The target is the Mut7-C RNAse domain-containing protein from Syntrophobacteraceae.

Target sequence: MSERPSPEKRFVVDIMLGKVAKWLRILGFDARCLRVDSSAQVTRFREEGRIIVTRRRQWCGSTGVFCLTSNDPSEQLKELIAAVPIRLEELRPLRRCILCNLDLEVLPRDRVFGRVPDFVFETNECFHHCPGCGRIYWPGTHLVRMVERMRRELNWSG

Starting minibinder: MKELDKLIEEVENPTEEELVKIVEELLKLYDELFEKNYKSDFNGFSTDASEDELDLLRIDYELFKIKKRNPELRKYVEEYFKKKQ

Co-folded model of the target and the binder:
């Protein structure tokens, strides 16, 4: 369980929406990804303060549950950003491991040399790693461009 | 990738005209790779990055070096990406 810093949004994303969960982690949100198939689960996740994201219509209309209608992951994410809503100032890139959903830890540059491509090492001063899987993370320019494109398409204000 | 390696290695001391052409080809390659991968996986900021995502990062690195040595091209590169957003 994450610590309780108010007011960070936390999610549970139904497993058929795995790419949405991955995107939420990239954006810095705690996003569990698992099958949501009982009312007991929905109640428990809501009591945990998690926003539930699914395509299963039986959960639609419940408080704290967002049902996504598009079949396209990019459109699904845009739908979610608008509906929750998710504000631009809430993004915390490099906070979450995409695979493990664990908090990333700062990794000193002297521990990075030789473990990433040289051009990545030379263009980045700050690195993070996942304590669970060992992946090393750095800010990617195409992530910035993807977010800016989405911002314009949604008129996403911060 | 083979096209990127070739472009970088062919011109070691370019004229101003050759340098502009290199920048234009780098921007074209970046745009093509970005559009190809825009809606796919988002791993290009970790050690799990795909070959395409590493090529995007390498193009950024080459453009960074060119802009550092040639400030007049900085505005051109920035305006190119601004138009494509």
């Amino acid at each position: 369980m994450s610590e309780r810093p108010s007011p960070e949004k936390r999610f549970v994303v139904d497993i058929m929406l795995g790419k949405v969960a991955k995107w939420l982690r990239i954006l810095g949100f705690d996003a569990r990804c698992l099958r949501v198939d009982s009312s007991a689960q929905v109640t428990r996740f809501r009591e945990e303060g998690r926003i539930i994201v699914t395509r299963r219509r039986q959960w639609c209309g419940s408080t704290g549950v967002f049902c996504l209608t598009s079949n396209d992951p990019s459109e699904q994410l845009k739908e979610l950003i608008a509906a929750v809503p998710i504000r631009l100032e809430e993004l915390r890139p490099l906070r979450r491991c995409i695979l493990c959903n664990l908090d990333l830890e700062v990794l000193p540059r002297d521990r990075v040399f030789g473990r990433v491509p040289d051009f990545v090492f030379e263009t980045n001063e700050c690195f993070h790693h996942c304590p669970g899987c060992g992946r090393i993370y750095w800010p990617g320019t195409h992530l910035v461009r993807m977010v800016e494109r989405m911002r314009r398409e949604l008129n996403w204000s911060g | 990738m083979k096209e990127l390696d070739k472009l970088i290695e062919e011109v070691e001391n370019p004229t101003e005209e050759e340098l502009v052409k290199i920048v234009e080809e780098l921007l074209k390659l970046y745009d093509e790779l970005f559009e190809k991968n825009y809606k796919s996986d988002f791993n290009g900021f970790s050690t799990d990055a795909s070959e395409d995502e590493l090529d995007l990062l390498r193009i950024d690195y080459e453009l960074f070096k060119i802009k550092k040595r040639n400030p007049e091209l900085r505005k051109y590169v920035e305006e190119y990406f601004k138009k494509k957003q």

Every structure and outcome here is a computed prediction, with no experimental measurement behind it.

## Round 1

What does Y30F, in the binder's second helix, do to the starting design?

Result: It is predicted to be tolerated, and the starting design remains the incumbent. Phenylalanine still lies against target Arg145 but lacks the hydroxyl that bonded to target Thr141, so that hydrogen bond seems dispensable here.

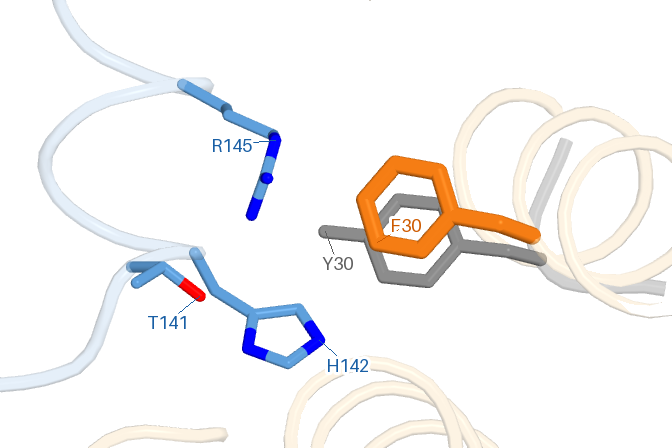
Y30F beside target Thr141, His142 and Arg145, with the old side chain gray, the new one orange and target residues blue. Each close-up shows one of several predicted models, with close polar atoms joined by dashes; the description keeps to bonds found in a majority of the models.

## Round 2

How do S46T, in the binder's loop, and L57N, in its third helix, fare together?

Result: The modelled interaction gets much stronger, making this the incumbent. Thr46 touches target Tyr137, as serine did. Asn57 keeps leucine's contacts with target Phe119 and Trp138, reaches Val120 and adds a hydrogen bond to Trp138. Nearby, binder Asp60 and Phe64 gain contacts while Tyr61 loses some. The new hydrogen bonding may help, but this round cannot separate the two mutations.

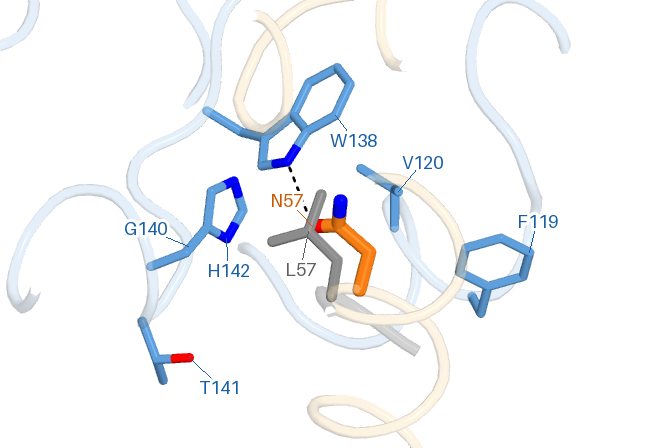
L57N with target residues including Phe119, Val120 and Trp138.

## Round 3

What follows from D31Y in the second helix plus T47M in the loop?

Result: The pair is predicted to be very damaging. Tyr31 gives up aspartate's salt bridge to target Arg145 and finds no lasting partner. Met47 retains the backbone pairing with target Ile136 and reaches target Val116, but loses threonine's side-chain hydrogen bond to the Ile136 backbone. Either polar loss could be responsible.

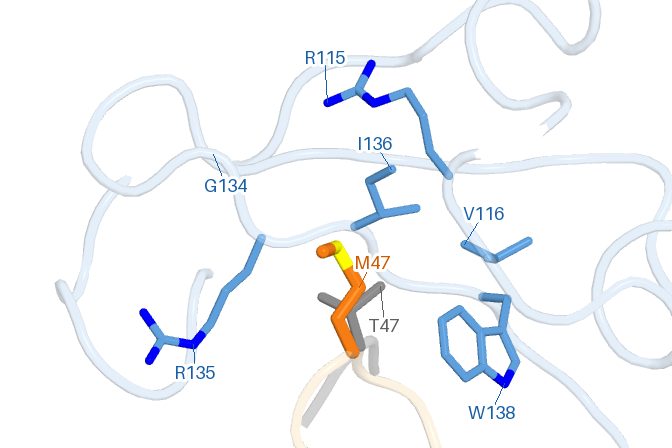
T47M with target residues including Val116, Ile136 and Trp138.

## Round 4

How does the incumbent respond to Y38F in the second helix and L54S in the third?

Result: Together they are expected to reduce affinity. Phe38 preserves tyrosine's packing against target Met146 and Arg149, whereas the small Ser54 only grazes target Phe119, where leucine rested. The lost hydrophobic contact is the likelier cause.

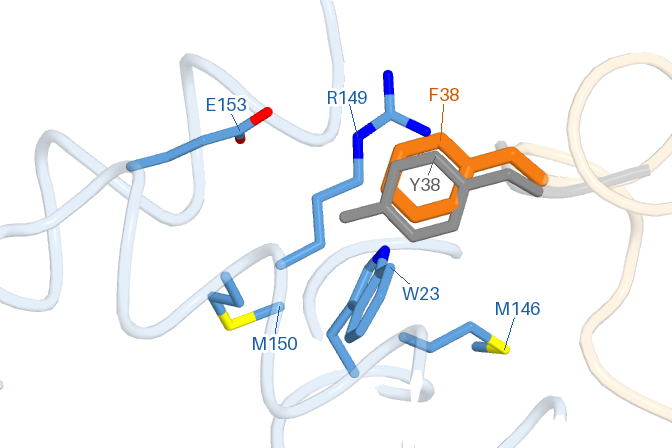
Y38F with target residues including Trp23, Met146 and Arg149.

## Round 5

What happens when T46S restores the loop's original serine?

Result: The modelled interaction gets weaker, so Thr46 stays. Both residues touch target Tyr137, and the contacts do not explain the difference. The reversal does suggest that threonine contributed in round 2.

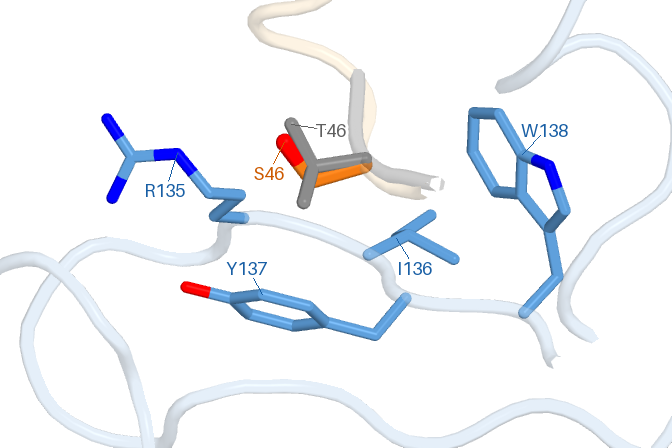
T46S beside target Arg135, Ile136, Tyr137 and Trp138.

## Round 6

What is the effect of Y30R in the second helix?

Result: The calculation disfavors it. Tyrosine's hydrogen bonds to target Thr141 and the His142 backbone disappear, and Arg30 sits against target Arg145. Since phenylalanine was tolerated earlier, repulsion between positive charges is a more plausible cause than the missing hydroxyl alone.

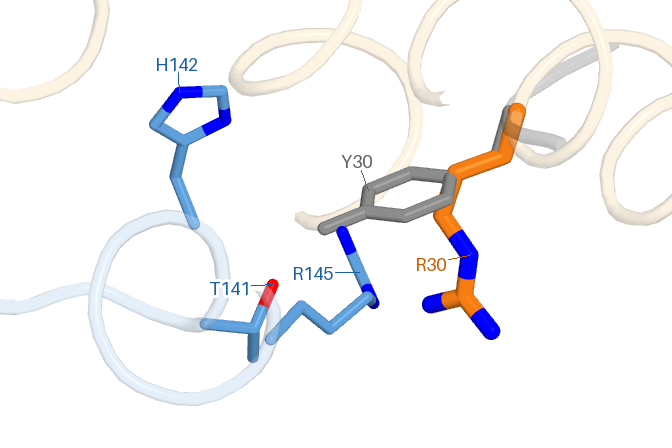
Y30R beside target Thr141, His142 and Arg145.

## Round 7

How does Y38F fare by itself?

Result: Predicted binding is essentially unchanged, and the incumbent stays. The ring still rests on target Met146 and Arg149 and now also meets Trp23. The hydroxyl appears unnecessary, which points to L54S as the liability in round 4.

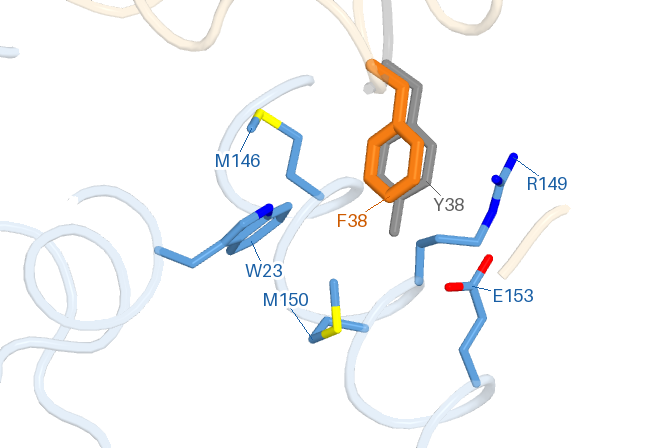
Y38F near target Trp23, Met146, Arg149, Met150 and Glu153.

## Round 8

What does D48W do in the binder's loop?

Result: It is predicted to diminish binding. Aspartate formed a salt bridge with target Arg135, while tryptophan lies against target Pro117 and Trp138 instead. The bridge from binder Asp41 to target Lys22 also goes. The added packing apparently cannot repay these losses.

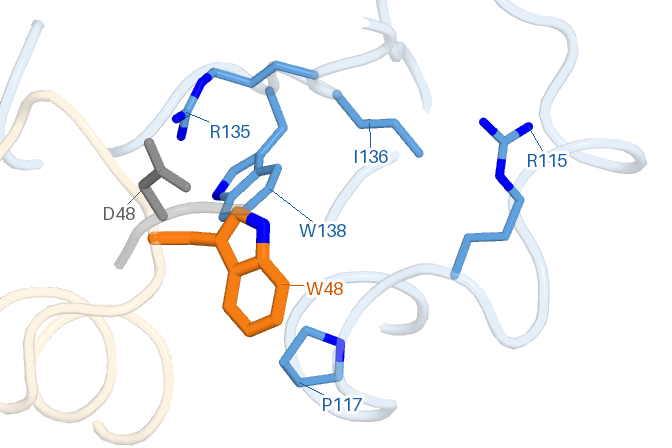
D48W with target residues including Pro117, Arg135 and Trp138.

## Round 9

What does L54W do in the binder's third helix?

Result: It is predicted to boost binding and joins the incumbent. Leucine touched only target Phe119, but tryptophan spans Pro117, Phe119, Val120 and Trp138. Its broad ring probably covers this hydrophobic patch more fully, which also fits serine's apparent cost here. Elsewhere, binder Asn43 gains a hydrogen bond to target Lys22.

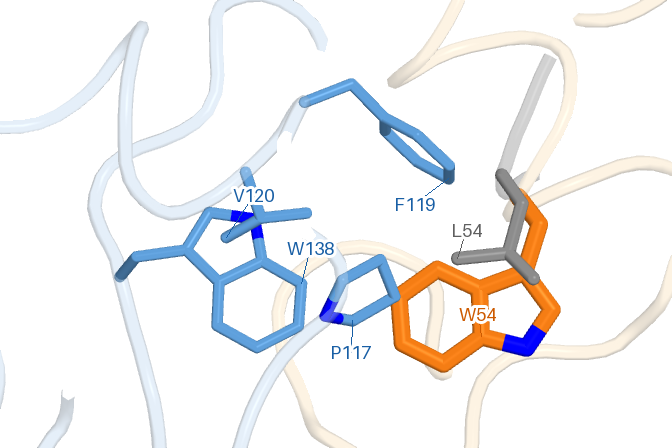
L54W beside target Pro117, Phe119, Val120 and Trp138.

## Round 10

How does F34M, in the second helix, compare with the incumbent?

Result: The modelled interaction gets weaker. Methionine meets the same target residues, His142, Arg145 and Met146, but binder Glu35 loses its bridge to Arg145 and the binder's loop loses hydrogen bonds to target Lys22. A rigid ring may support this region better than a flexible chain.

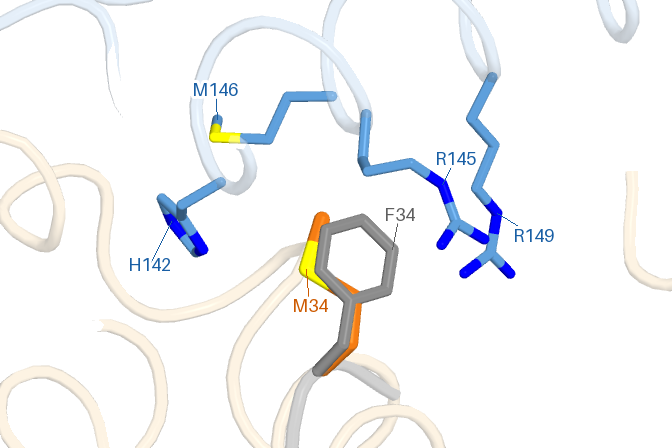
F34M beside target His142, Arg145, Met146 and Arg149.

## Round 11

What comes of pairing the loop mutations N43E and T47F?

Result: They are expected to reduce affinity sharply. Glu43 trades a hydrogen bond to target Lys22 for a salt bridge with target Lys19. Phe47 merely brushes target Arg135, Ile136 and Trp138, with both the backbone and side-chain hydrogen bonds to Ile136 gone. Detachment from that strand is a plausible cause, though neither mutation is tested alone.

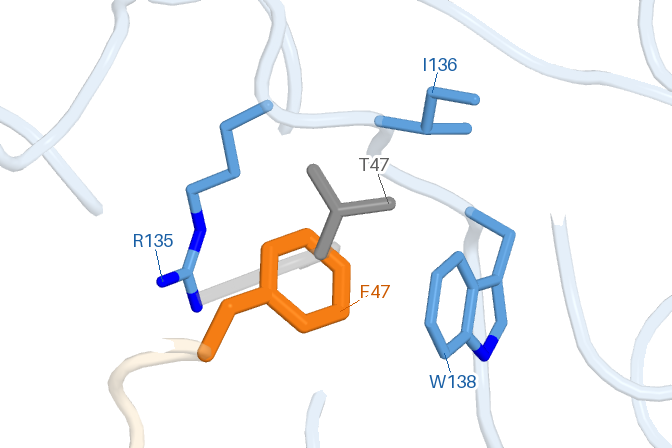
T47F near target Arg135, Ile136 and Trp138, with the old binder overlaid on the new pose.

## Round 12

How does the loop respond to T46L?

Result: The calculation strongly disfavors it. Threonine rested on target Tyr137, but leucine contacts target Ile26 and Ile98 instead, and binder Asp41 and Phe42 lose their polar links to target Lys22. The larger hydrophobic side chain may pull the loop out of position.

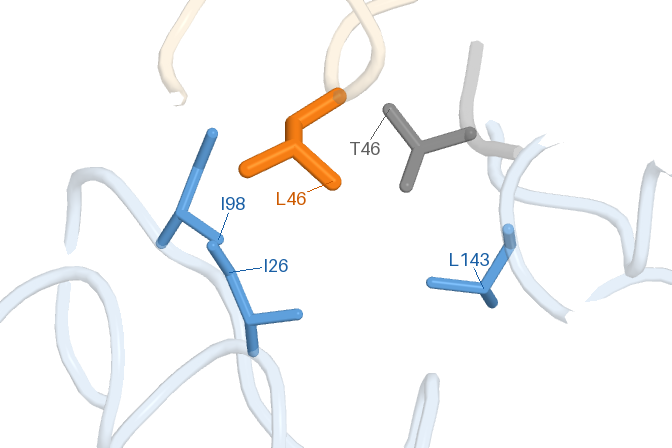
T46L near target Ile26, Ile98 and Leu143, with the old binder overlaid on the new pose.

## Round 13

What happens with K21E in the second helix and K67M in the third?

Result: The pair is predicted to diminish binding. Neither position has a persistent target contact before or after. Binder Glu35 loses its bridge to target Arg145 while binder Tyr61 gains a hydrogen bond to target Glu122, so the contacts offer no clear explanation.

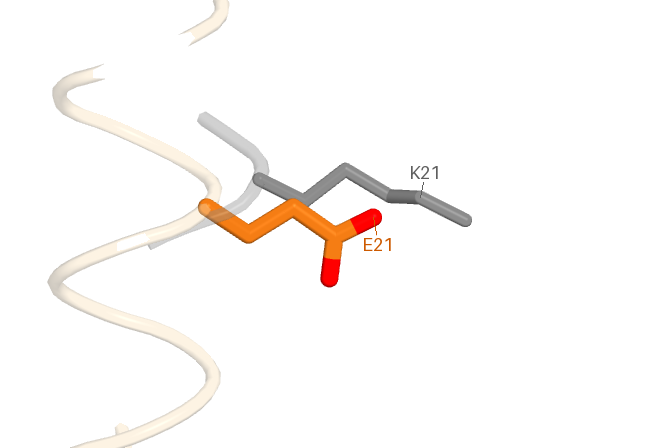
K21E, with no target residue near enough to be shown.

## Round 14

How does Y38F fare now that the incumbent carries Trp54?

Result: It is again predicted to be tolerated, and is not adopted. Phe38 loses tyrosine's contact with target Trp23 but stays against Met146 and Arg149, suggesting that this ring packing is what counts.

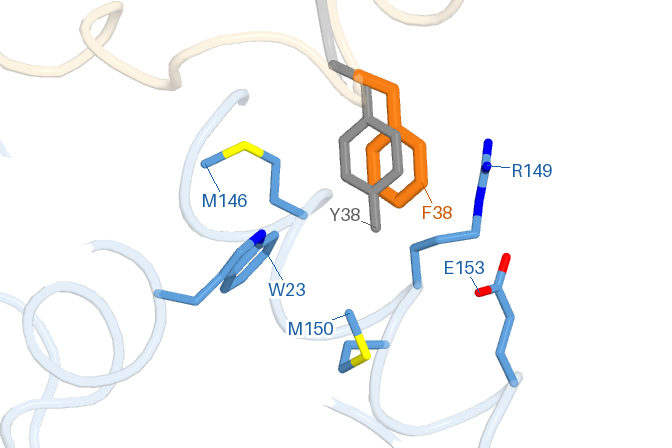
Y38F with nearby target residues including Trp23, Met146 and Arg149.

## Round 15

What is the effect of F64M in the third helix?

Result: The modelled interaction holds about steady, and Phe64 stays. Methionine keeps the contact with target Thr123 and adds one with target Glu122, so this site does not seem to require a ring.

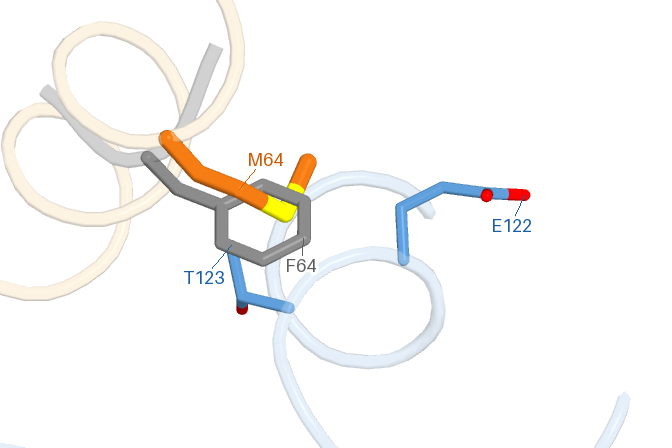
F64M beside target Glu122 and Thr123.

## Round 16

What follows from N37S in the second helix with R58K in the third?

Result: Expected affinity is about the same, leaving the incumbent in place. Neither asparagine nor serine at binder position 37 engages the target consistently. Lys58 lies against target Phe119 as arginine did, probably because both offer a long aliphatic stem.

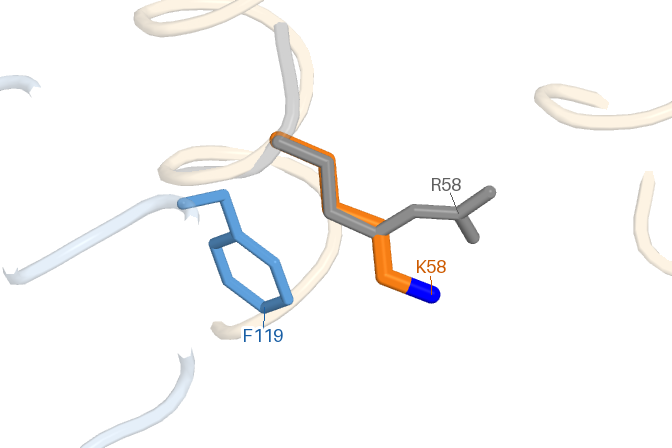
R58K beside target Phe119.

## Round 17

What does E35Q do in the second helix?

Result: It is predicted to be damaging. Glutamate formed salt bridges with target Arg145 and Arg149, whereas glutamine hardly reaches either. The side chains are similar in size, so the negative charge is probably what matters.

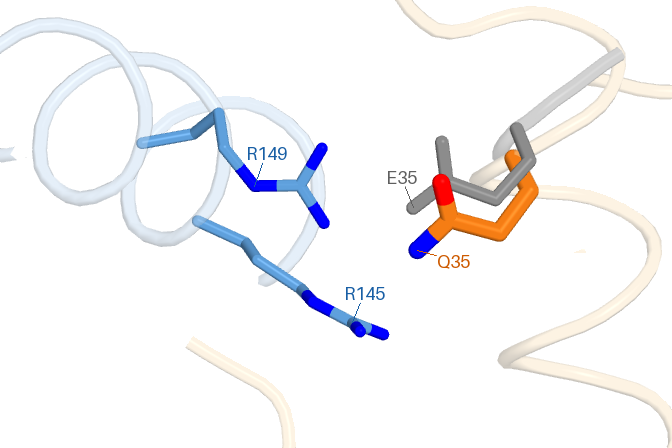
E35Q beside target Arg145 and Arg149.

## The resulting design

The best design carries S46T, L54W and L57N and is predicted to bind much more strongly than the start, with a confidently modelled interface.

Final sequence: MKELDKLIEEVENPTEEELVKIVEELLKLYDELFEKNYKSDFNGFTTDASEDEWDLNRIDYELFKIKKRNPELRKYVEEYFKKKQ

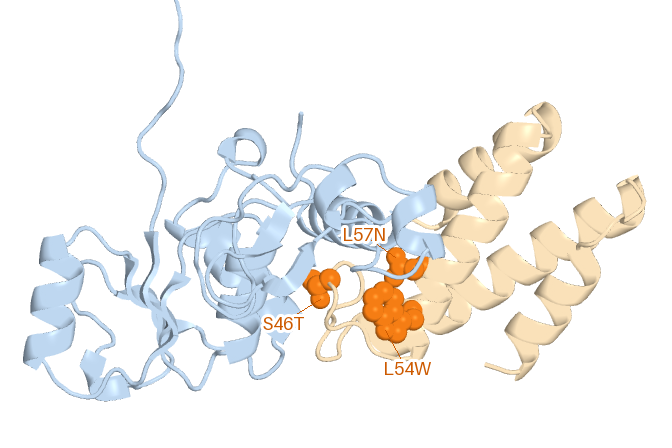
The whole final complex, with the target pale blue, the binder pale orange and the side chains changed by S46T, L54W and L57N as orange spheres.

The predictions favor a binder that engages three parts of this target. Over the target's hydrophobic patch of Pro117, Phe119, Val120 and Trp138, they prefer a large aromatic residue at binder position 54. Binder Asn57 adds a hydrogen bond there, although its benefit was never isolated.

Along the target strand from Arg135 to Tyr137, they favor threonine at binder position 46 over serine or leucine, and aspartate at 48 opposite Arg135. Binder Thr47, which hydrogen-bonds to the target backbone, also looks worth keeping, though it was only replaced alongside other mutations. Every variant that put a bulky hydrophobic residue at these loop positions was disfavored.

Against the target helix bearing Arg145, Met146 and Arg149, the predictions favor an aromatic ring at binder position 34 and negative charge at 35 and probably 31. Tyrosine and phenylalanine both serve at binder positions 30 and 38, and positions 58 and 64 also allow some latitude. The changes to avoid near the target's arginines are adding positive charge and removing their acidic partners.